# Designing a nanobody against glutathione peroxidase

The target is glutathione peroxidase from leotiomyceta.

Target sequence: MAACKESPFYNFKVLDRNGREYPLSSTKGKVVLVVNTASKCSFTAQYQGLEDIYRQLREQYEEGFVILGFPCNQFLRQEPGSNDEIQSFCQLNYGVTFPVLAKVNVNGGQTAPIYRWLKKQKRESLGCRRITWNFTKFVIDRHGRVRSRWSPTRKPENLEAHLVELLKEH

Starting nanobody, numbered sequentially along the chain: EVQLVESGGGLVQPGGSLTLSCAASGFTFDDYIMAWYRQAPGKKRELVAGINSPGSITYMDSVKGRFTISRDNAKNSVYLQMNSLRAEDTAVYYCAAQDLDDSDPEYWGQGTLVTVSS

Backbone model:
Amino acid sequence: MAACKESPFYNFKVLDRNGREYPLSSTKGKVVLVVNTASKCSFTAQYQGLEDIYRQLREQYEEGFVILGFPCNQFLRQEPGSNDEIQSFCQLNYGVTFPVLAKVNVNGGQTAPIYRWLKKQKRESLGCRRITWNFTKFVIDRHGRVRSRWSPTRKPENLEAHLVELLKEH
Amino acid sequence: EVQLVESGGGLVQPGGSLTLSCAASGFTFDDYIMAWYRQAPGKKRELVAGINSPGSITYMDSVKGRFTISRDNAKNSVYLQMNSLRAEDTAVYYCAAQDLDDSDPEYWGQGTLVTVSS
């Protein structure tokens, strides 16, 4: 049997709010919910549902679950602020405690490599590979495999059963 | 040749209603976020509402509950239903199209004037 090959997910370079590398290797063994975010979107209230599910699943599964927020300004410029302004917004308005990372592009020639890879793993329900709006969700299992992609209209609270199912896997 | 042609602007009393239409041609309509922007005299152009091909929508705060954006992908058209109009809604309204790969609209219409006045 060939040696176990780690998922590419853990090797992508992503930056935190300060421009420093956020080590995706720290997510090995965890279920990861990846969400592209914006502060000035009709879906921005989903931050509350994301924080609620984050705290709930962390209480039950401790370090086994993480949410990664990727701010993105590509959808009608609904995330225009600096990384610092984005962090202040998330903290002050929704009490967000999960990592919100540096702003990225999710479509086009300057797409962050992690999003280029995620889009190849899963399409939306209508077959579109490109990210269609703010608050698109990708679910990554404990082995770095992309298990699902959820449209912007799917509220975070509707992901709970799916996330719990993956958290129970070894 | 790409065209975005707005219609439906005009003079209306406060509290009144108008429907703006935008007919698009010359590009793959389903690949674009469609949006309405407006520009009042002396002000910066601002996003009013946007809608992607599957139907996800955003509105600026001051128009939520009063304006409704919709699109008809079969007719390559986008609409803005404006209800409960106020004097501050007076502006030139522009139809715009943004490819999902871009950060800004690529195509703009010529605009249609909406005047809300007694």
């Amino acid at each position: 049997m060939a040696a176990c090959k780690e998922s590419p997910f853990y090797n992508f370079k992503v930056l935190d709010r300060n421009g420093r590398e956020y080590p995706l290797s720290s997510t090995k063994g965890k279920v990861v919910l990846v969400v592209n975010t914006a502060s000035k979107c009709s879906f921005t209230a989903q931050y509350q549902g994301l924080e609620d599910i984050y705290r709930q699943l962390r209480e039950q599964y401790e370090e086994g679950f993480v949410i990664l927020g990727f701010p993105c300004n590509q959808f009608l410029r609904q995330e225009p602020g600096s990384n610092d302004e984005i962090q202040s917004f998330c903290q002050l308005n929704y009490g967000v405690t999960f990592p919100v990372l540096a702003k990225v592009n999710v479509n086009g020639g300057q797409t962050a490599p992690i999003y280029r890879w995620l889009k190849k793993q899963k399409r939306e329900s209508l077959g579109c590979r490109r990210i269609t709006w703010n608050f698109t969700k990708f679910v990554i299992d404990r082995h770095g495999r992309v298990r699902s992609r959820w449209s912007p209209t799917r509220k975070p609270e509707n992901l709970e059963a799916h996330l719990v199912e993956l958290l129970k896997e070894h | 040749e790409v065209q975005l042609v707005e219609s439906g602007g005009g003079l209306v009393q406060p509290g009144g209603s108008l429907t703006l239409s935008c007919a698009a041609s010359g590009f793959t309509f389903d690949d674009y976020i469609m949006a309405w922007y407006r520009q009042a005299p002396g002000k910066k152009r601002e996003l009013v509402a946007g809608i992607n091909s599957p139907g996800s929508i955003t509105y600026m705060d001051s128009v939520k509950g009063r304006f409704t954006i919709s699109r008809d992908n079969a007719k390559n058209s986008v609409y803005l239903q404006m209800n409960s109009l106020r004097a501050e809604d007076t502006a030139v309204y522009y139809c715009a199209a943004q490819d999902l790969d871009d950060s800004d609209p690529e195509y703009w219409g010529q605009g249609t004037l909406v005047t809300v006045s007694s």

Every structure here, and every verdict on whether a change helps, hurts or preserves binding, is computed rather than measured.

1. Ala35Asp/Asn52Leu greatly reduces predicted binding. In the starting design, our first incumbent, Ala35 in CDR1 rests against the target's Leu76, while Asn52 in CDR2 touches target Trp133 and hydrogen-bonds to the backbone of Thr132. The variant cannot be placed reliably on the target. A charge beside a leucine is a plausible cause, as is losing asparagine's hydrogen bond, but this step cannot separate them.

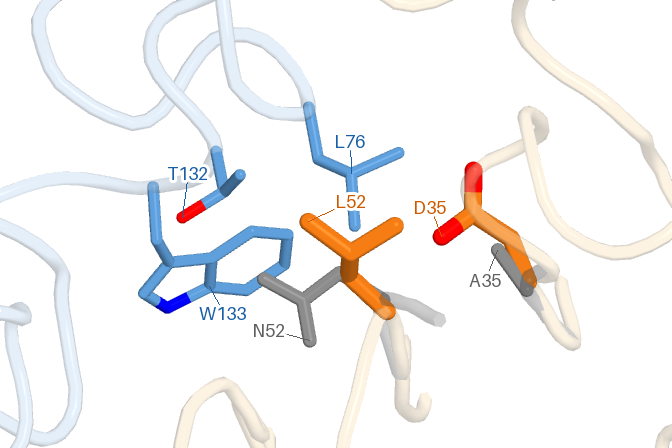
Ala35Asp/Asn52Leu is overlaid on the starting pose, with old side chains in gray, new ones in orange, and target Leu76, Thr132 and Trp133 in blue. In every panel, a dashed line is a polar contact in that particular model; the text follows the consensus of the predictions, so the two can differ.

2. Thr58Asp, in CDR2, leaves predicted binding about unchanged. Threonine lies against the target's Gln78 and Trp133. Aspartate instead meets target Cys41 and Ser42, hydrogen-bonding to the Ser42 backbone and to Gln78. The new bonds may only just repay the cost of taking a carboxylate out of water, and the incumbent stays.

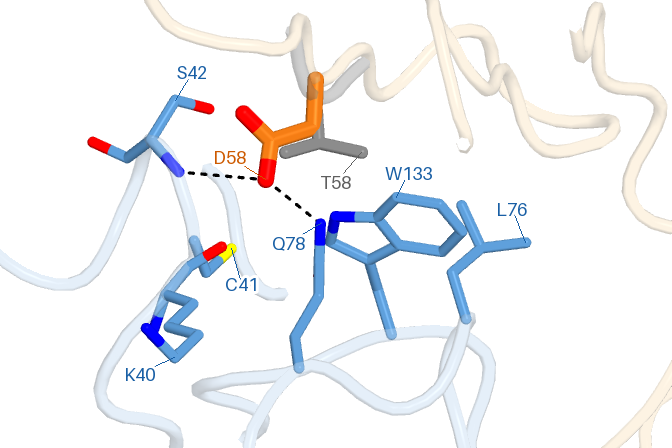
Thr58Asp is shown with target Lys40, Cys41, Ser42, Leu76, Gln78 and Trp133.

3. Ile33Val/Ile57Leu/Asp101Gly is disfavored by the calculation. The conservative changes keep their partners: Val33 still touches target Leu76 and Trp133, and the backbone at 57 still bonds to target Ser42. In CDR3, glycine trades Asp101's contacts with target Gly108 and Arg130 for a backbone hydrogen bond to Gln74. The binder's Asp31 also loses its salt bridge to Arg130, so weaker charge pairing there is a likely contributor.

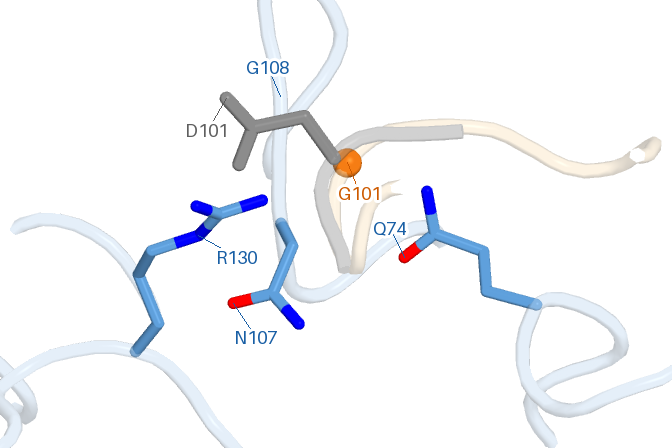
Asp101Gly is shown with target Gln74, Asn107, Gly108 and Arg130.

4. With Asp99Tyr/Ser103Pro, both in CDR3, the nanobody is far less likely to bind, by the model. The incumbent's Asp99 forms a salt bridge with target Arg130, and Ser103 only grazes target Asn73, Gln74 and Arg77. No trustworthy complex emerges for the variant. Tyrosine swaps charge for bulk and proline restricts the backbone, so either could disturb the loop.

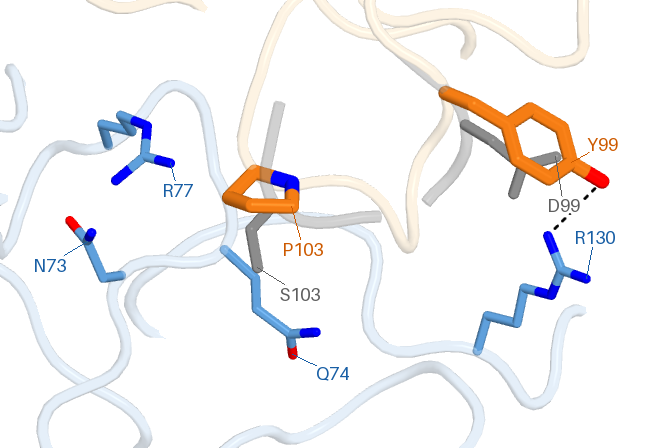
Asp99Tyr/Ser103Pro appears with target Asn73, Gln74, Arg77 and Arg130.

5. Leu100Ser/Asp101Leu is expected to reduce affinity sharply. In the incumbent's CDR3, Leu100 nestles among target Phe75, Arg130 and Thr132, while Asp101 pairs with Arg130 and hydrogen-bonds to the target's Gly108 backbone. The variant has no dependable pose. It reverses a pattern, hydrophobic then polar, that seems to suit this surface.

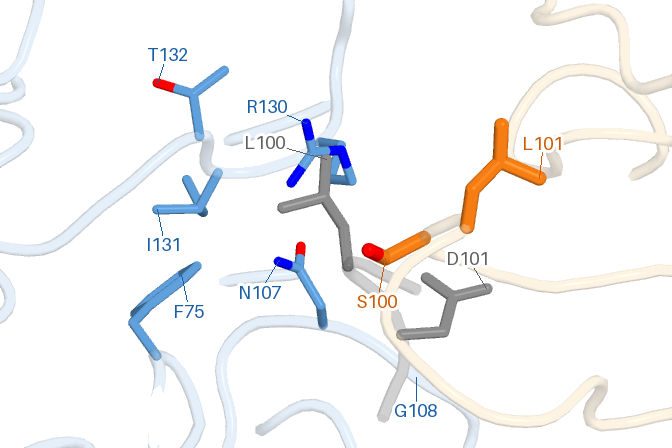
Leu100Ser/Asp101Leu appears with target Phe75, Asn107, Gly108, Arg130, Ile131 and Thr132.

6. Ser56Leu improves predicted binding. Serine at this CDR2 position already touches the target's Phe43 and Trp133, and leucine keeps both while reaching Pro152. Those aromatic rings and the proline make a nonpolar patch, which a larger aliphatic side chain probably covers better than a small hydroxyl can. This variant becomes the incumbent.

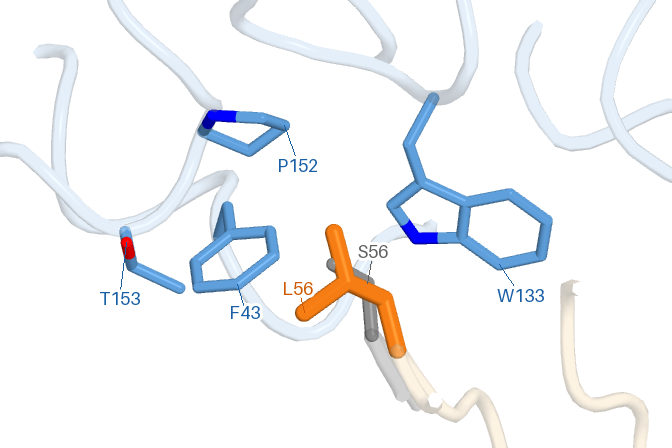
Ser56Leu is shown with target Phe43, Trp133, Pro152 and Thr153.

7. The calculation is roughly neutral on Thr58Tyr/Ser103Glu. Tyrosine stays against target Gln78 but loses threonine's hydrogen bond to it, along with the Trp133 contact. Glu103 gains a salt bridge to target Arg77 and lies against Asn73 and Gln74, and the binder's Asp101 adds a backbone hydrogen bond to Gln74. Gains in CDR3 may offset losses in CDR2. Neither change is kept.

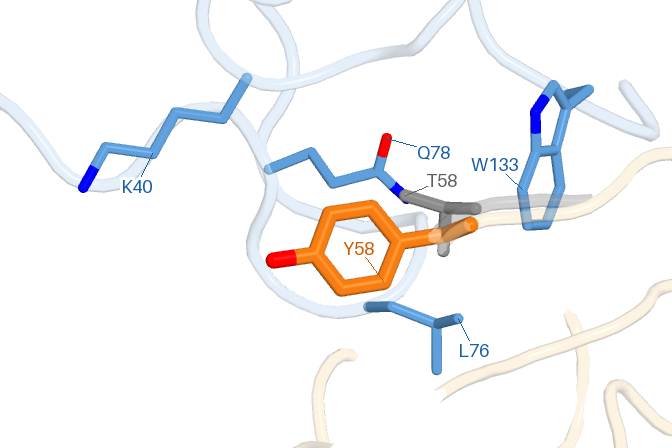
Thr58Tyr is drawn with target Lys40, Leu76, Gln78 and Trp133.

8. The Ser103Ile/Asp104Phe variant is expected to be a weaker binder. Both new CDR3 side chains find the target, isoleucine at Gln74 and Arg77 and phenylalanine at Arg77, but Asp104's salt bridge to that arginine disappears. Greasy contact with these polar residues appears to be a poor exchange for a complementary charge.

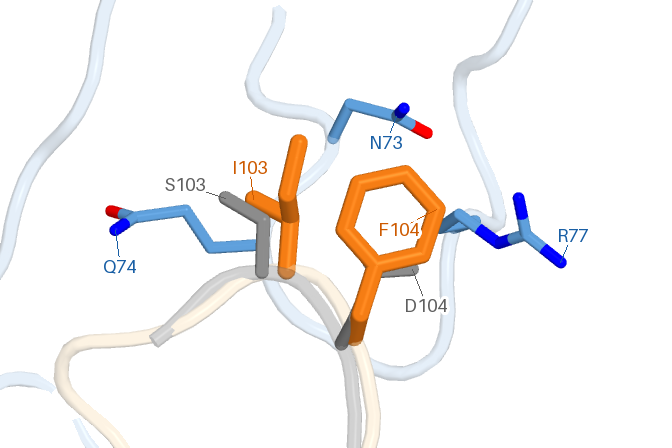
Ser103Ile/Asp104Phe is drawn with target Asn73, Gln74 and Arg77.

9. Leu100Trp is strongly disfavored by the calculation. Leucine fits against target Phe75, Arg130 and Thr132, with its backbone hydrogen-bonded to Asn107, whereas the tryptophan variant finds no convincing way to dock. Because this change comes alone, it shows that being hydrophobic is not enough at position 100. The indole is probably too big for the space.

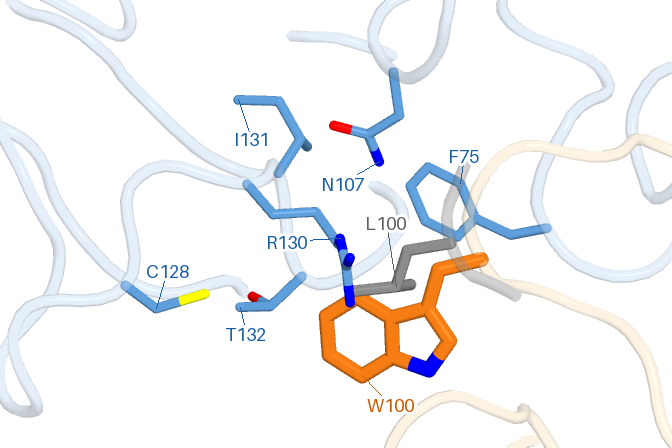
Leu100Trp is shown with target Phe75, Asn107, Cys128, Arg130, Ile131 and Thr132.

10. After Ile57Thr/Asp99His, predicted binding is essentially unchanged. Position 57 bonds to target Ser42 through its backbone, and threonine does the same. His99 gives up the salt bridge and merely brushes target Arg130. Meanwhile the binder's Ile33 replaces Leu100 against target Phe75, and its Ala35 picks up target Leu76. The Asp99 bridge thus looks dispensable, so its loss alone is unlikely to explain step 4. The incumbent stays.

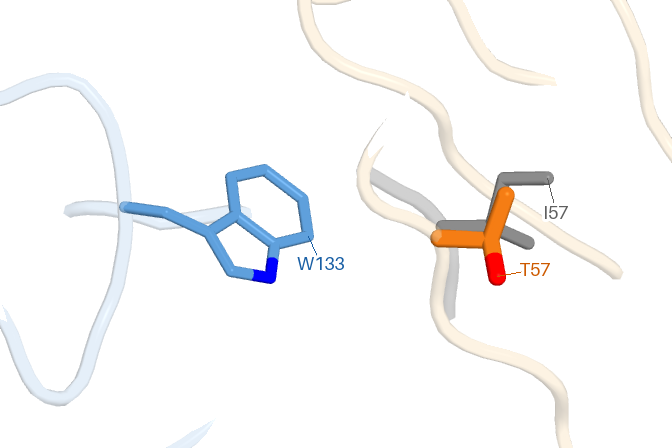
Ile57Thr is shown with target Trp133.

11. Asn52Trp/Thr58Asp is expected to enhance affinity. Trp52 loses asparagine's hydrogen bond but lays its ring against target Thr132 and Trp133. Asp58 settles beside target Cys41 and hydrogen-bonds to Ser42, Gln78 and Trp133, a cluster of donors well suited to a carboxylate. Thr58Asp alone is neutral in step 2, so the gain may come from tryptophan or from aspartate fitting better in its new surroundings. Both changes join the incumbent.

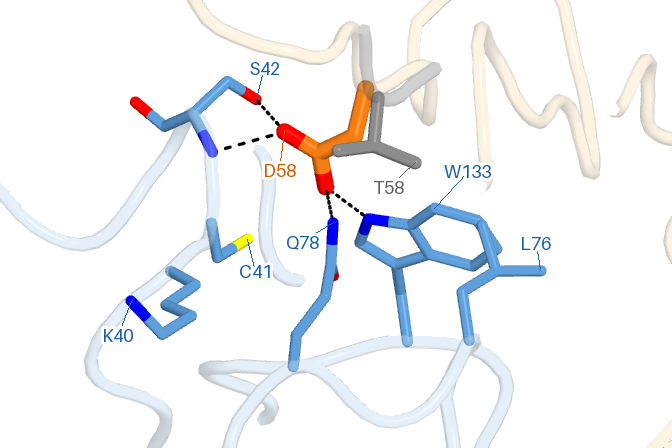
Thr58Asp appears with target Lys40, Cys41, Ser42, Leu76, Gln78 and Trp133.

12. Leu56Tyr/Ile57Thr reduces predicted binding. Tyrosine keeps target Trp133 and Pro152, adds Thr132 and Thr153, and hydrogen-bonds to Glu124, but it leaves Phe43. The binder's Asp31 gains a salt bridge to target Arg130, while Asp101 loses its hydrogen bond to target Gly108. Since Ile57Thr seems tolerated in step 10, suspicion falls on tyrosine, whose wider reach may not make up for leucine's fit against Phe43.

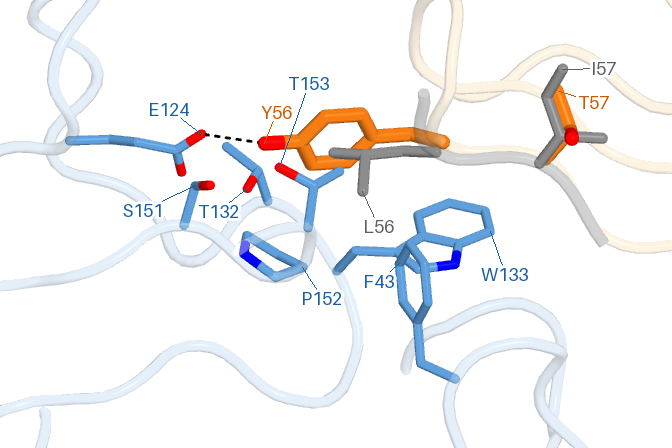
Leu56Tyr/Ile57Thr appears with target Phe43, Glu124, Thr132, Trp133, Pro152 and Thr153.

13. Trp52Pro/Ile57Thr/Pro105Ile is favored by the calculation. Pro52 keeps only the contact with target Trp133. The backbone hydrogen bond to target Ser42 passes from binder position 57 to Tyr59, and Ile105 in CDR3 just reaches target Leu76. The binder's Gln98 now also lies against Leu76 and Asp31 pairs with target Arg130, though Asp101 loses its bond to target Gly108. Adding one proline and removing another may reseat both loops. All three changes are carried forward.

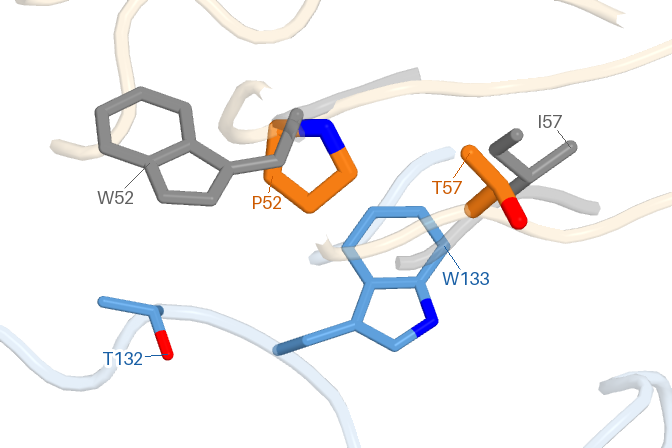
Trp52Pro/Ile57Thr is drawn with target Thr132 and Trp133.

14. Asp30Ile/Glu106Met makes the nanobody more likely to bind, by the model. Neither acid has a stable partner on the target, and their replacements make only glancing contact: Ile30 in CDR1 with target Arg130, and Met106 in CDR3 with target Leu76 and Arg77. The binder's Asp99 and Asp104 even lose their salt bridges, and Asp101 slips off target Gly108. The contacts do not explain the gain, but this is the new incumbent.

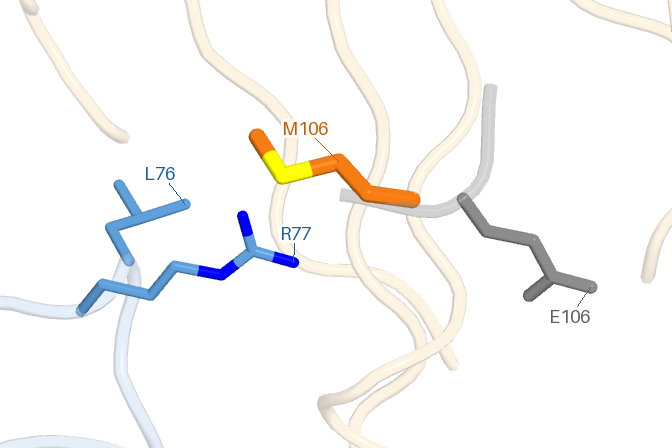
Glu106Met is drawn with target Leu76 and Arg77.

15. Pro52Ser/Asp58Thr/Met106Glu is expected to give a much weaker binder. Ser52 still touches target Trp133, and Glu106 falls out of contact. Thr58 bonds to target Gln78 but lacks aspartate's hold on Cys41 and Ser42. Some earlier contacts return, including the binder's Asp99 salt bridge, while its Gln98 and Ser103 lose their packing against target Leu76 and Gln74. Losing the Asp58 network may matter, but each change undoes part of an earlier gain, so none can be singled out.

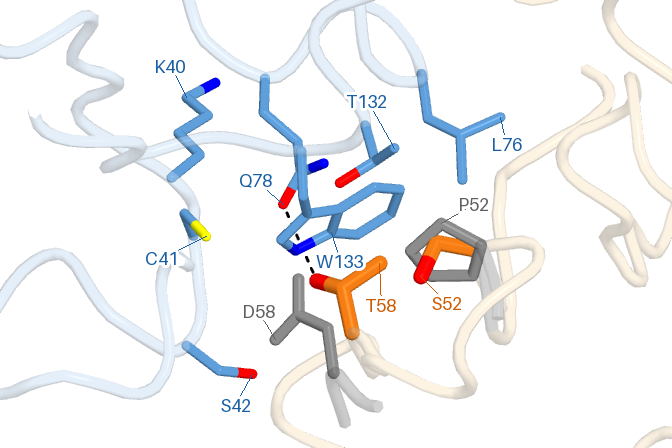
Pro52Ser/Asp58Thr is shown with target Lys40, Cys41, Ser42, Leu76, Gln78, Thr132 and Trp133.

16. With Pro52Trp/Leu100Thr, predicted binding is greatly reduced. Trp52 spreads across target Arg130, Thr132 and Trp133, and the binder's Asp31 and Met106 gain contacts. Thr100 keeps target Phe75 but loses leucine's contact with Arg130. Tryptophan at 52 belongs to a favored pair in step 11, which points toward the smaller, more polar Thr100, although the present loop may also depend on its proline.

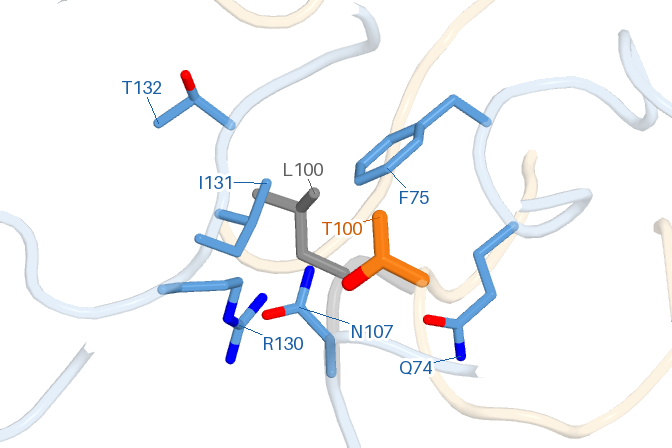
Leu100Thr is shown with target Gln74, Phe75, Asn107, Arg130, Ile131 and Thr132.

The best design overall is the incumbent from step 14, which is expected to be a far stronger binder than the starting nanobody. It carries Asp30Ile/Asn52Pro/Ser56Leu/Ile57Thr/Thr58Asp/Pro105Ile/Glu106Met, and its interface is predicted with confidence.

Final sequence: EVQLVESGGGLVQPGGSLTLSCAASGFTFIDYIMAWYRQAPGKKRELVAGIPSPGLTDYMDSVKGRFTISRDNAKNSVYLQMNSLRAEDTAVYYCAAQDLDDSDIMYWGQGTLVTVSS

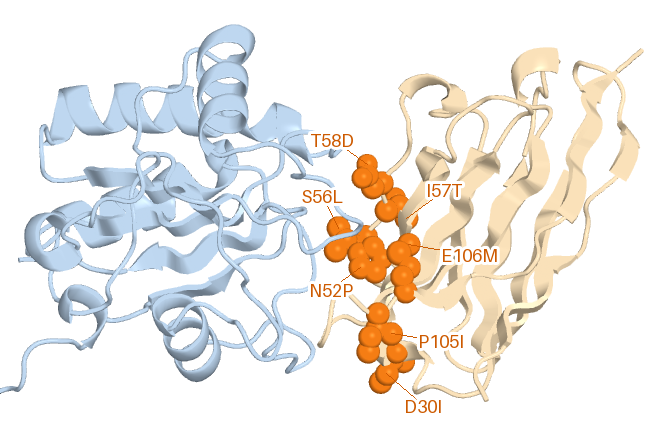
The final complex has the target in pale blue and the binder in pale orange, with side chains that differ from the start as orange spheres.

What does this target want from a binder? The predictions favor nonpolar side chains of moderate size over its hydrophobic residues. The binder's Ile33, Pro52 and Leu56 gather around target Trp133, with Leu56 also covering Phe43 and Pro152, the one improvement traced to a single change. Binder Ile33, Ala35 and framework Leu47 meet target Leu76, and Leu100 lies against target Phe75 and Arg130.

Around this core, the favored design supplies matched polar groups. Its Asp58 hydrogen-bonds to target Ser42 and Gln78, its Gln98 bonds to the target backbone at Gln74 and Leu76, and its Asp31 and Asp101 pair with target Arg130. The side chain at binder position 57 and the charge at 99 appear less important.

The predictions argue against tryptophan at binder position 100. With less certainty, because these changes come in combination, they also disfavor small polar residues there, tyrosine at 56, aspartate at 35, removal of the acid at 101, tyrosine at 99 with proline at 103, and hydrophobic residues at both 103 and 104. Once Pro52, Asp58 and Met106 are in place, they favor keeping that set together.